# Side-chain replacements in a nanobody against Cas2

## The target and its site

The target was Cas2 from Desulfovibrio, a CRISPR-associated endoribonuclease. The binder was a nanobody, a single antibody variable domain, of 112 residues.

Target sequence: MDGHYLVLYDIADNRRLARAASIVLDYGVRVQRSVYEVYLTQHTLQVLQCRLAAVIDPEEDGVKIFPLCESCAGRRRACGATLPQASEPLPWTVI

Starting nanobody: EVQLVESGGGLVQAGGSLRLSCVASGISIEGLPLAWYRQPPGNERDWVATILNDVLLYADSVKGRFTVSRDNAKNTLYLQMNSLEPEDTATYYCWDFNNRIWGQGTLVTVSS

Computed backbone of the complex, before any changes:
Amino acid sequence: MDGHYLVLYDIADNRRLARAASIVLDYGVRVQRSVYEVYLTQHTLQVLQCRLAAVIDPEEDGVKIFPLCESCAGRRRACGATLPQASEPLPWTVI
Amino acid sequence: EVQLVESGGGLVQAGGSLRLSCVASGISIEGLPLAWYRQPPGNERDWVATILNDVLLYADSVKGRFTVSRDNAKNTLYLQMNSLEPEDTATYYCWDFNNRIWGQGTLVTVSS
């Protein structure tokens, strides 16, 4: 049973930032700098949380994960320069 | 009011074992993302292990030797440390990611 989630982080160090980005890209697509959409089971989401926890500084960095219901996902809006990811495996379009 | 209290540290010979405990008060640990960190003398704090429900993740340096677990009834997080090496010498801390709380630490010294 997969859920749709928005993953955001605020990381103070460039090395940790790169490591966090590499991790989340294994699970989903980047939609903004430090903002990703993922479609994961609850268990896989917990694995992602633990992997991110392992690379961030617990006092300087933060990660937030929000569920994104189907209705909310269908109401997303965009403005400005937004680059869709190449090739998208999810059933709905890029970003 | 929310506290984490580590215990179980001490002096142990290389190859030995210790079990650390982190007792929580003022909160229930059930469902919380919790971790162990360690700070070797004169060095920065290093991540050791994280537990969230049934998901466990370990630092490469401790995989196969350390096991994290929890007992929700006793509101306690554990770290079982086996095959200890002098490089494991550090003050060990538990960490609560949600409430952003450290324990006071417990010192582990591994002599060769």

Residues are numbered sequentially along each chain, without an antibody numbering scheme. Every structure and binding outcome here was computed, and none was measured.

The site on Cas2 had two parts. A helical stretch supplied His43, Gln46, Val47, Gln49, Cys50, Arg51, Ala53 and Ala54, and the following loop supplied Ile56, Pro58, Glu59 and Asp61.

In the starting model, the nanobody's second binding loop, CDR2, lay along the helix. Its CDR3 reached both the helix and the target loop, with help from framework aromatics. A script chose the replacements, and each mutant was built on and compared with the working design, meaning the best design up to that point.

## F97V

With F97V in the binder, predicted affinity for the target fell. Phe97, in CDR3, had rested against target Ala53, whose small methyl group leaves room for a broad ring. Valine is shorter and may have covered that surface poorly, but the mutant could not be placed reliably on Cas2, so its contacts were unknown. The starting sequence remained the working design.

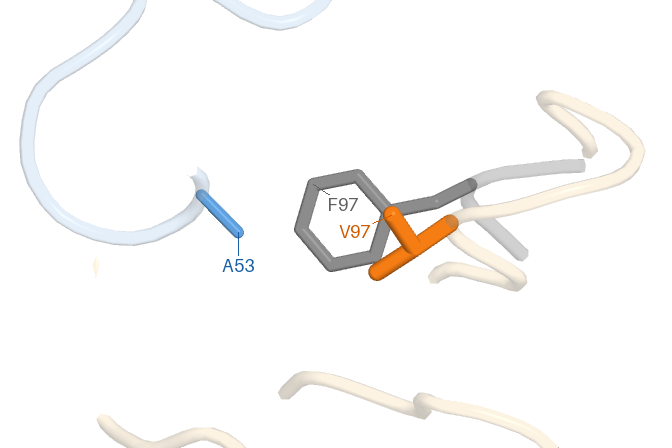
F97V near target Ala53, with the old side chain in gray, the new one in orange and the target in blue. These views use one predicted model apiece and draw its polar contacts as dashes; the text goes by what most predictions agree on, which may be fewer bonds.

## L52F

Predicted binding by the L52F mutant trailed far behind that of the working design. Leu52, in CDR2, had packed against target Gln46 and Gln49. Glutamine has a polar tip, but its methylene groups offer a surface for an aliphatic partner. With phenylalanine no dependable binding arrangement emerged, perhaps because the rigid ring fitted that surface less well. Leucine was kept.

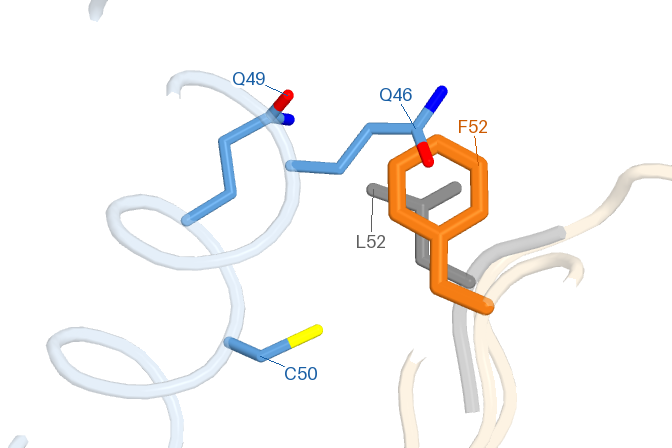
L52F with target Gln46, Gln49 and Cys50.

## L56T

The L56T replacement was predicted to strengthen the complex. Neither the old leucine nor the new threonine at this CDR2 position made a lasting contact with Cas2, so the contacts did not explain the gain. A smaller, more polar residue may have suited an exposed position or steadied the backbone between binder Val55 and Leu57. L56T was carried forward into the working design.

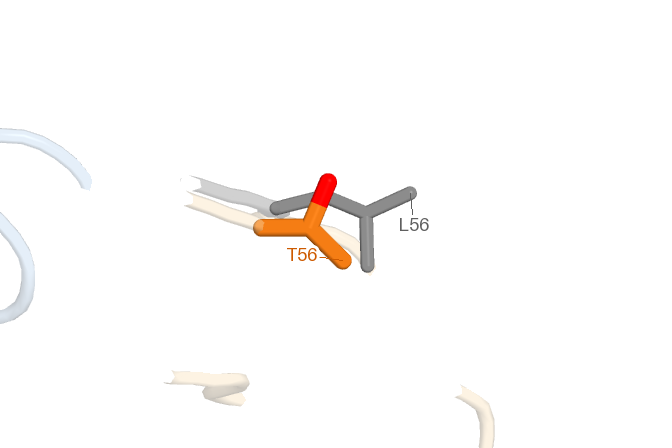
L56T, with no target residue close enough to be drawn.

## F97L

The next mutant carried F97L, which diminished modelled binding. Leucine still lay against target Ala53, as the binder's phenylalanine had. Keeping a hydrophobic contact was therefore not enough, and the flat, wider ring probably matched this surface better. Phe97 stayed.

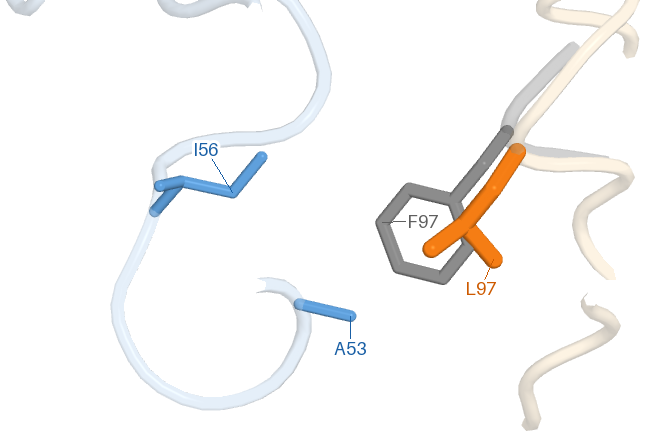
F97L with target Ala53 and Ile56.

## F97V in the Thr56 background

When the binder carried F97V alongside Thr56, its predicted affinity fell sharply. Valine only grazed target Ala53, where phenylalanine had packed against it, which suggested that the short, branched side chain lacked the reach. The replacement had now lost in both backgrounds and was again discarded.

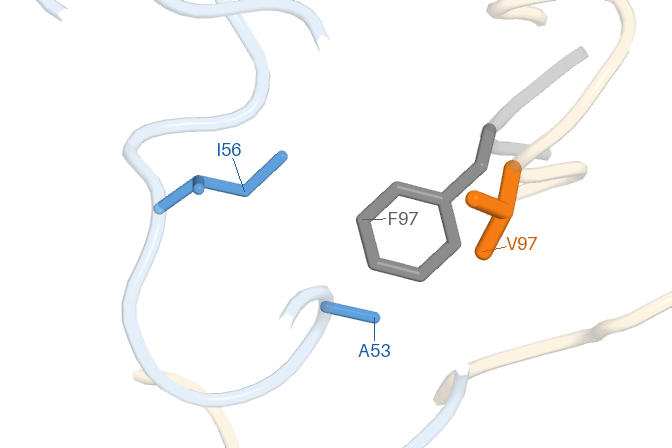
F97V with target Ala53 and Ile56.

## L52G

Computed binding by the L52G mutant fell far short of the working design's. Glycine removed the side chain that had lain against target Gln46 and Gln49, and the model no longer settled on a convincing complex. Lost packing and a more flexible CDR2 backbone were both plausible causes. The working design was unchanged.

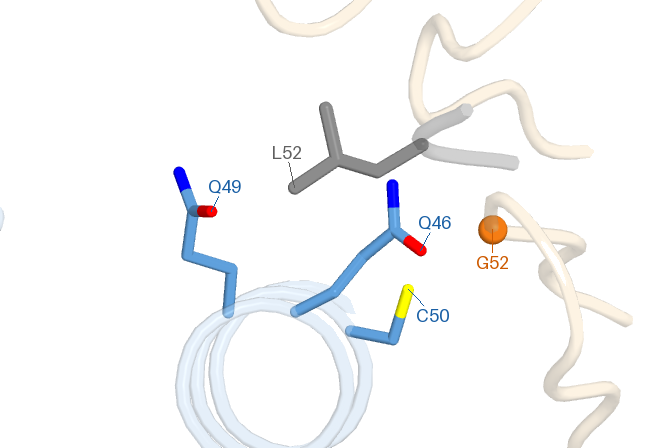
L52G with target Gln46, Gln49 and Cys50.

## L52Y

L52Y was predicted to weaken the complex. Tyrosine preserved the packing against target Gln46 and Gln49, yet it did not equal leucine and was not adopted. The loss was milder than that seen earlier with phenylalanine. A hydroxyl may be more at home among glutamine amides, although the two rings were tested in different backgrounds.

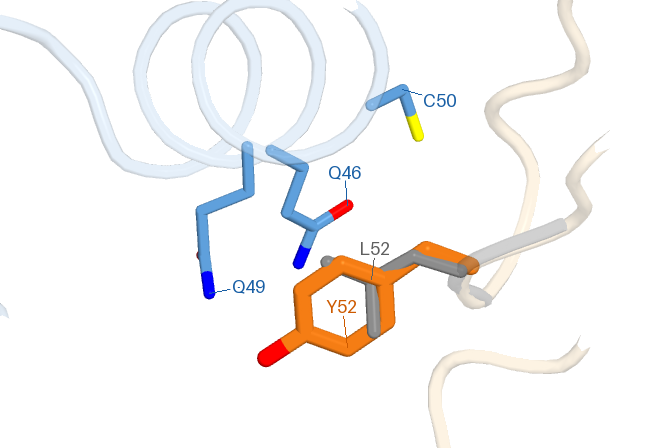
L52Y with target Gln46, Gln49 and Cys50.

## R100N

Here R100N was examined, and predicted binding was greatly diminished. Arg100, in CDR3, had formed hydrogen bonds to the backbone of target Pro58 and Glu59. Arginine carries its hydrogen-bond donors at the end of a long chain, and its positive charge suits an acidic loop. Asparagine can also donate, but it is short and neutral, which may be why the mutant had no reliable placement. Arg100 was retained.

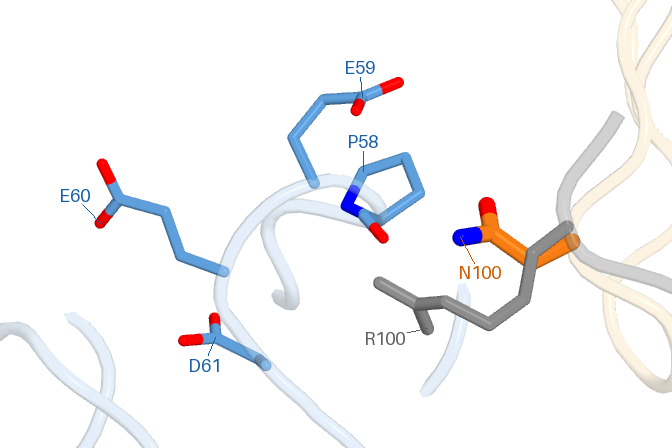
R100N with target Pro58, Glu59, Glu60 and Asp61.

## V55L

With V55L in the binder, modelled affinity dropped steeply. Val55, in CDR2, had nestled against target Gln46, Val47 and Cys50, on neighboring turns of the helix. Leucine adds only one carbon, but it also moves the branch point outward, and the resulting complex was too uncertain to interpret. The likely reading was a snug space that suited the compact valine, which stayed.

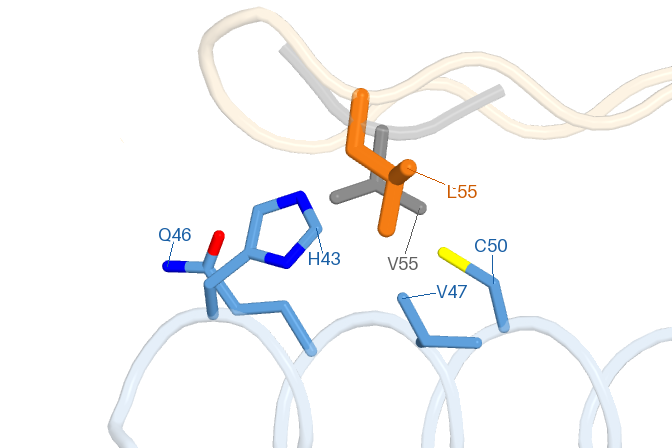
V55L with target His43, Gln46, Val47 and Cys50.

## L52M

Predicted binding by the L52M mutant trailed that of the working design. Methionine touched the same target residues as leucine, Gln46 and Gln49, so the contacts alone did not account for the loss. Its flexible, unbranched chain may have filled the space less well or cost more to hold in place. Leu52 was kept.

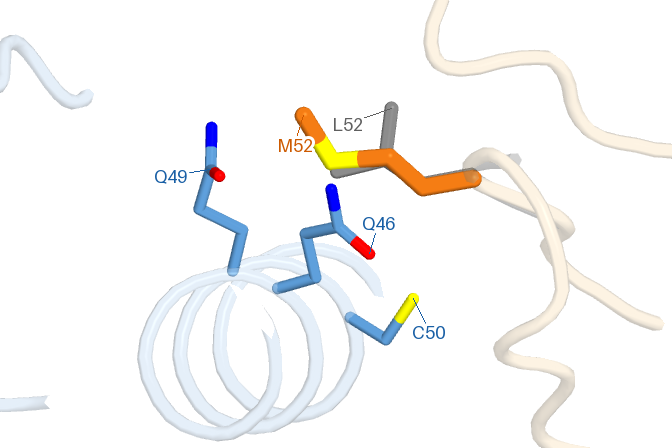
L52M with target Gln46, Gln49 and Cys50.

## F97P

F97P was predicted to weaken the complex severely. The aromatic ring that had covered target Ala53 was gone, and no trustworthy bound structure was obtained. Proline also restricts the backbone and lacks an amide hydrogen, so it may have distorted CDR3 as well. It was not carried forward.

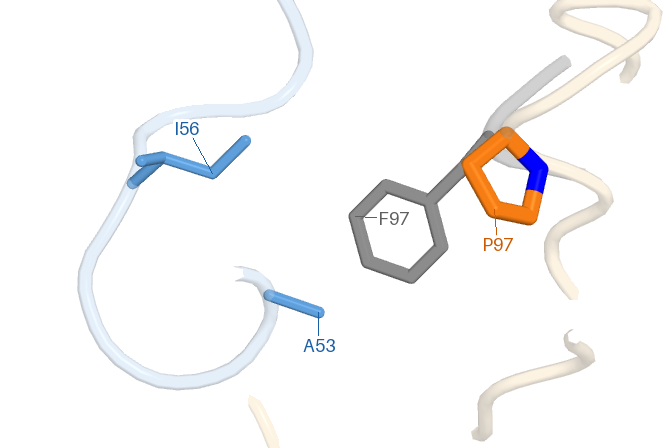
F97P with target Ala53 and Ile56.

## F97G

This mutant carried F97G, and computed binding was reduced. Glycine made no persistent contact with Cas2, giving up the packing on target Ala53, so Phe97 remained. The penalty was smaller than for valine or proline in the same background. Size alone thus did not order the results, and the backbone preferences of those residues may have added to the cost of losing the ring.

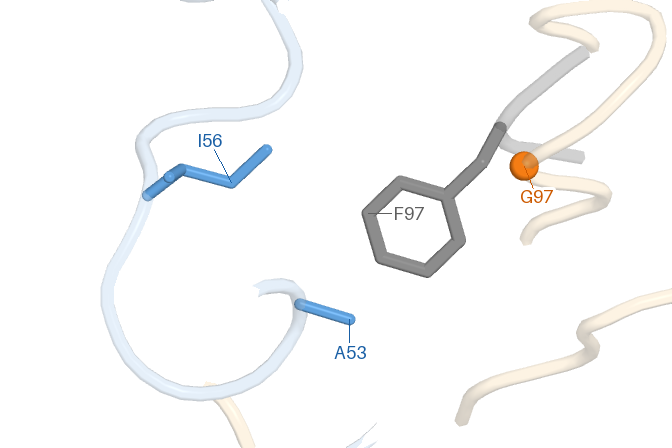
F97G with target Ala53 and Ile56.

## R100W

When the binder carried R100W, its expected affinity fell a long way. Arginine had been bonded to the backbone of target Pro58 and Glu59, whereas the tryptophan mutant found no well-defined position on Cas2. Tryptophan is large and has a hydrogen-bond donor, but it is rigid and uncharged. Bulk apparently could not substitute for arginine's flexible reach and charged tip, and the replacement was dropped.

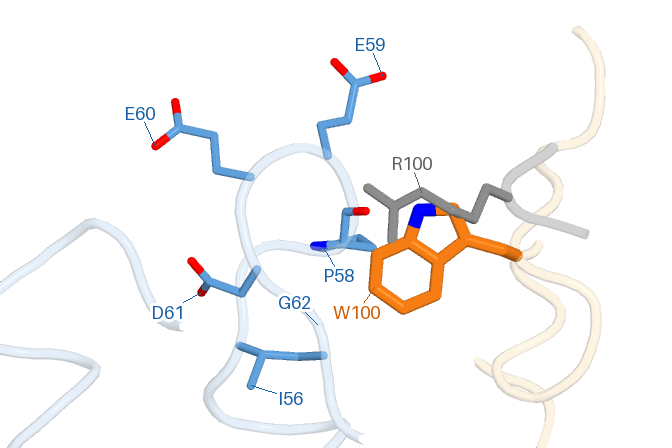
R100W with target Ile56, Pro58, Glu59, Glu60, Asp61 and Gly62.

## T50V

Predicted binding by the T50V mutant surpassed that of the working design. Binder Thr50, in CDR2, had packed against target Cys50. Valine kept that contact and also reached target Ala53.

Threonine and valine have nearly the same shape, with a methyl group in valine where threonine has a hydroxyl. The gain therefore probably came from presenting a fully nonpolar surface to the largely nonpolar cysteine and alanine, without crowding them. Val50 joined Thr56 in the working design.

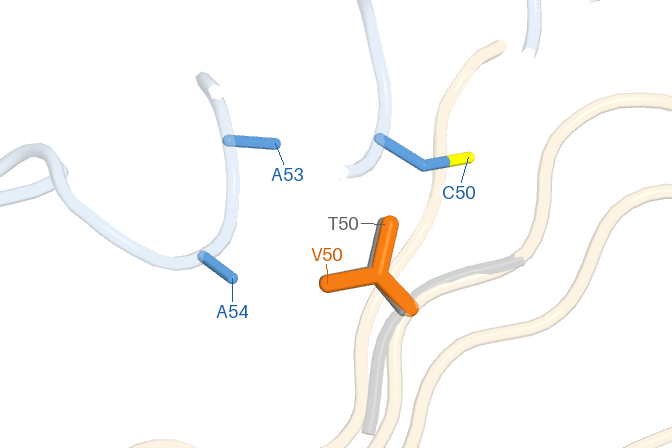
T50V with target Cys50, Ala53 and Ala54.

## R100D

R100D was predicted to weaken the complex greatly. The mutant could not be positioned with confidence, leaving no evidence of anything to replace arginine's hydrogen bonds to the backbone of target Pro58 and Glu59. Aspartate's short, charged side chain cannot donate such bonds, and it may also have been repelled by target Glu59 and Asp61. The working design kept Arg100.

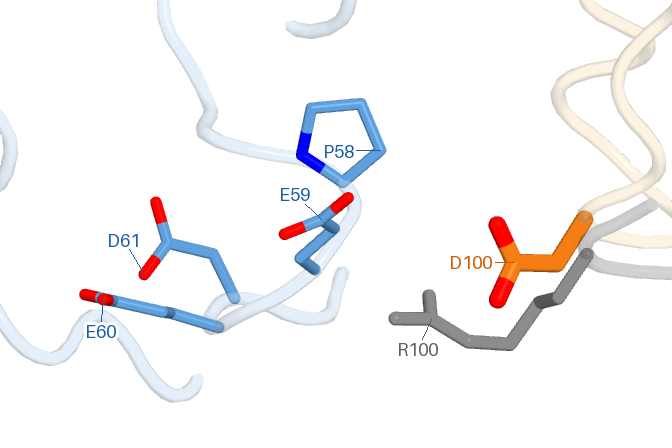
R100D with target Pro58, Glu59, Glu60 and Asp61.

## L57I

Here L57I was examined, and it lowered modelled binding. Both leucine and isoleucine at this CDR2 position lay against target Cys50 and Arg51, so the contacts did not distinguish them. Because the two are isomers, shape was the likely cause: branching next to the backbone may have made the fit less comfortable. Leu57 stayed.

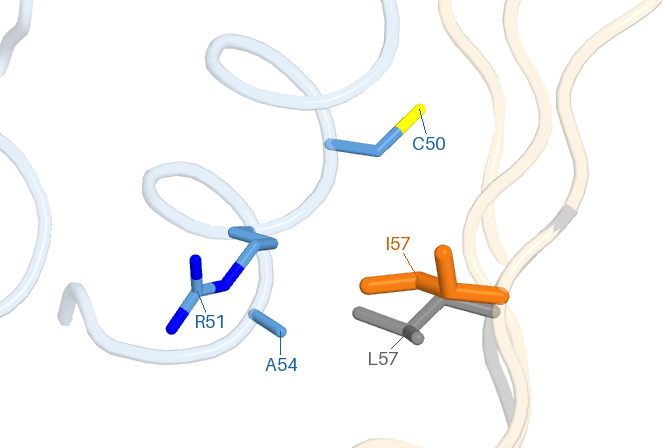
L57I with target Cys50, Arg51 and Ala54.

## P33M

With P33M in the binder, predicted affinity rose. Pro33, in CDR1, had made no sustained contact with Cas2, whereas methionine packed against target Gln49, Cys50 and Ala53. Its long, flexible, nonpolar side chain seemed well suited to bridging the gap to the helix.

Other contacts shifted too. Binder Asn53 gained a hydrogen bond to target Gln46, while binder Val50 lost its contact with target Ala53. The improvement may have reflected this rearrangement as well as the new packing. Met33 entered the working design.

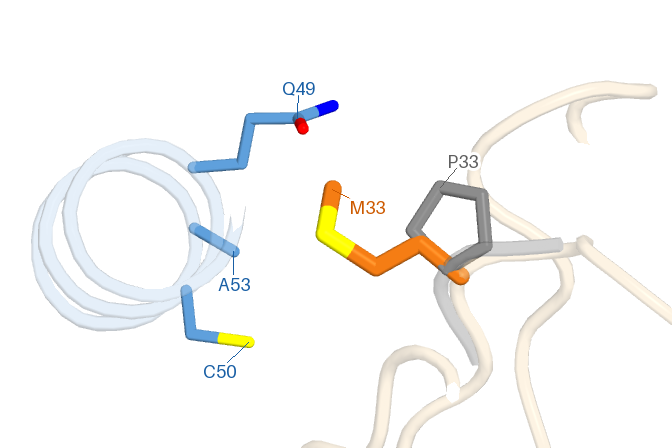
P33M with target Gln49, Cys50 and Ala53.

## N53S

Computed binding by the N53S mutant resembled that of the working design. Binder Asn53, in CDR2, had both packed against and hydrogen-bonded to target Gln46, and the shorter serine only brushed it. That bond apparently contributed little net benefit, as often happens when water can satisfy the same polar groups. With no clear gain, Asn53 was retained.

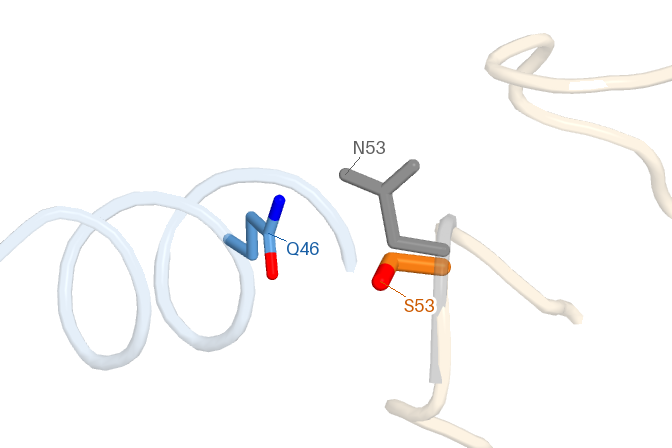
N53S with target Gln46.

## The final design

The best design combined P33M, T50V and L56T. It was predicted to bind far better than the starting nanobody, and its interface was modelled with confidence.

Final nanobody: EVQLVESGGGLVQAGGSLRLSCVASGISIEGLMLAWYRQPPGNERDWVAVILNDVTLYADSVKGRFTVSRDNAKNTLYLQMNSLEPEDTATYYCWDFNNRIWGQGTLVTVSS

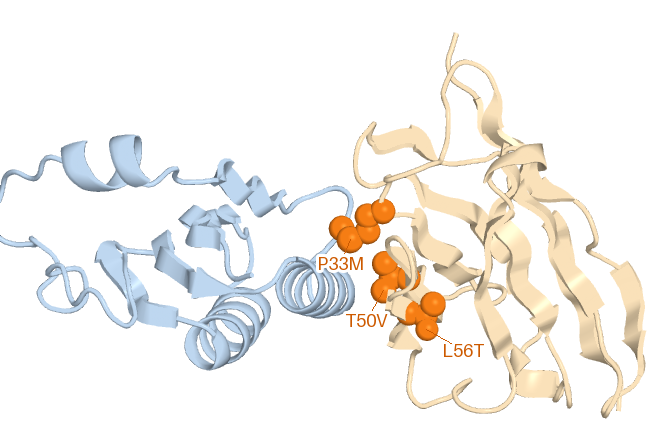
The whole final complex, with Cas2 in pale blue, the nanobody in pale orange and the side chains that differ from the start as orange spheres.

## What this target wants from a binder

Along the Cas2 helix, the predictions favored nonpolar side chains of closely matched shape. Binder Met33 reached target Gln49, Cys50 and Ala53, and binder Val50, Val55 and Leu57 gathered around the same cysteine. Against target Gln46 and Gln49, binder Leu52 did better than glycine, methionine or either aromatic tried. Binder position 53 tolerated serine in place of asparagine, and position 56 favored threonine over leucine despite having no steady contact.

At the Cas2 loop, the predictions favored binder Arg100, a long, positively charged donor to the backbone of target Pro58 and Glu59. They also favored the ring of binder Phe97, which spanned target Ala53 and Pro58 in the final model. Binder Tyr37, Trp95 and Trp102 packed around that proline, with Trp102 also hydrogen-bonding to target Glu59, while binder Trp47 covered target Ala54. These tyrosine and tryptophan positions were never varied, so their importance was suggested by contacts alone.

The changes to avoid, according to the predictions, were replacing the binder's Arg100 with a neutral or acidic residue, removing the ring of Phe97, and stripping or enlarging Leu52. Even the conservative V55L and L57I were disfavored. The predicted gains at the interface came from making an existing contact less polar at the same size, and from extending an unused position toward the helix.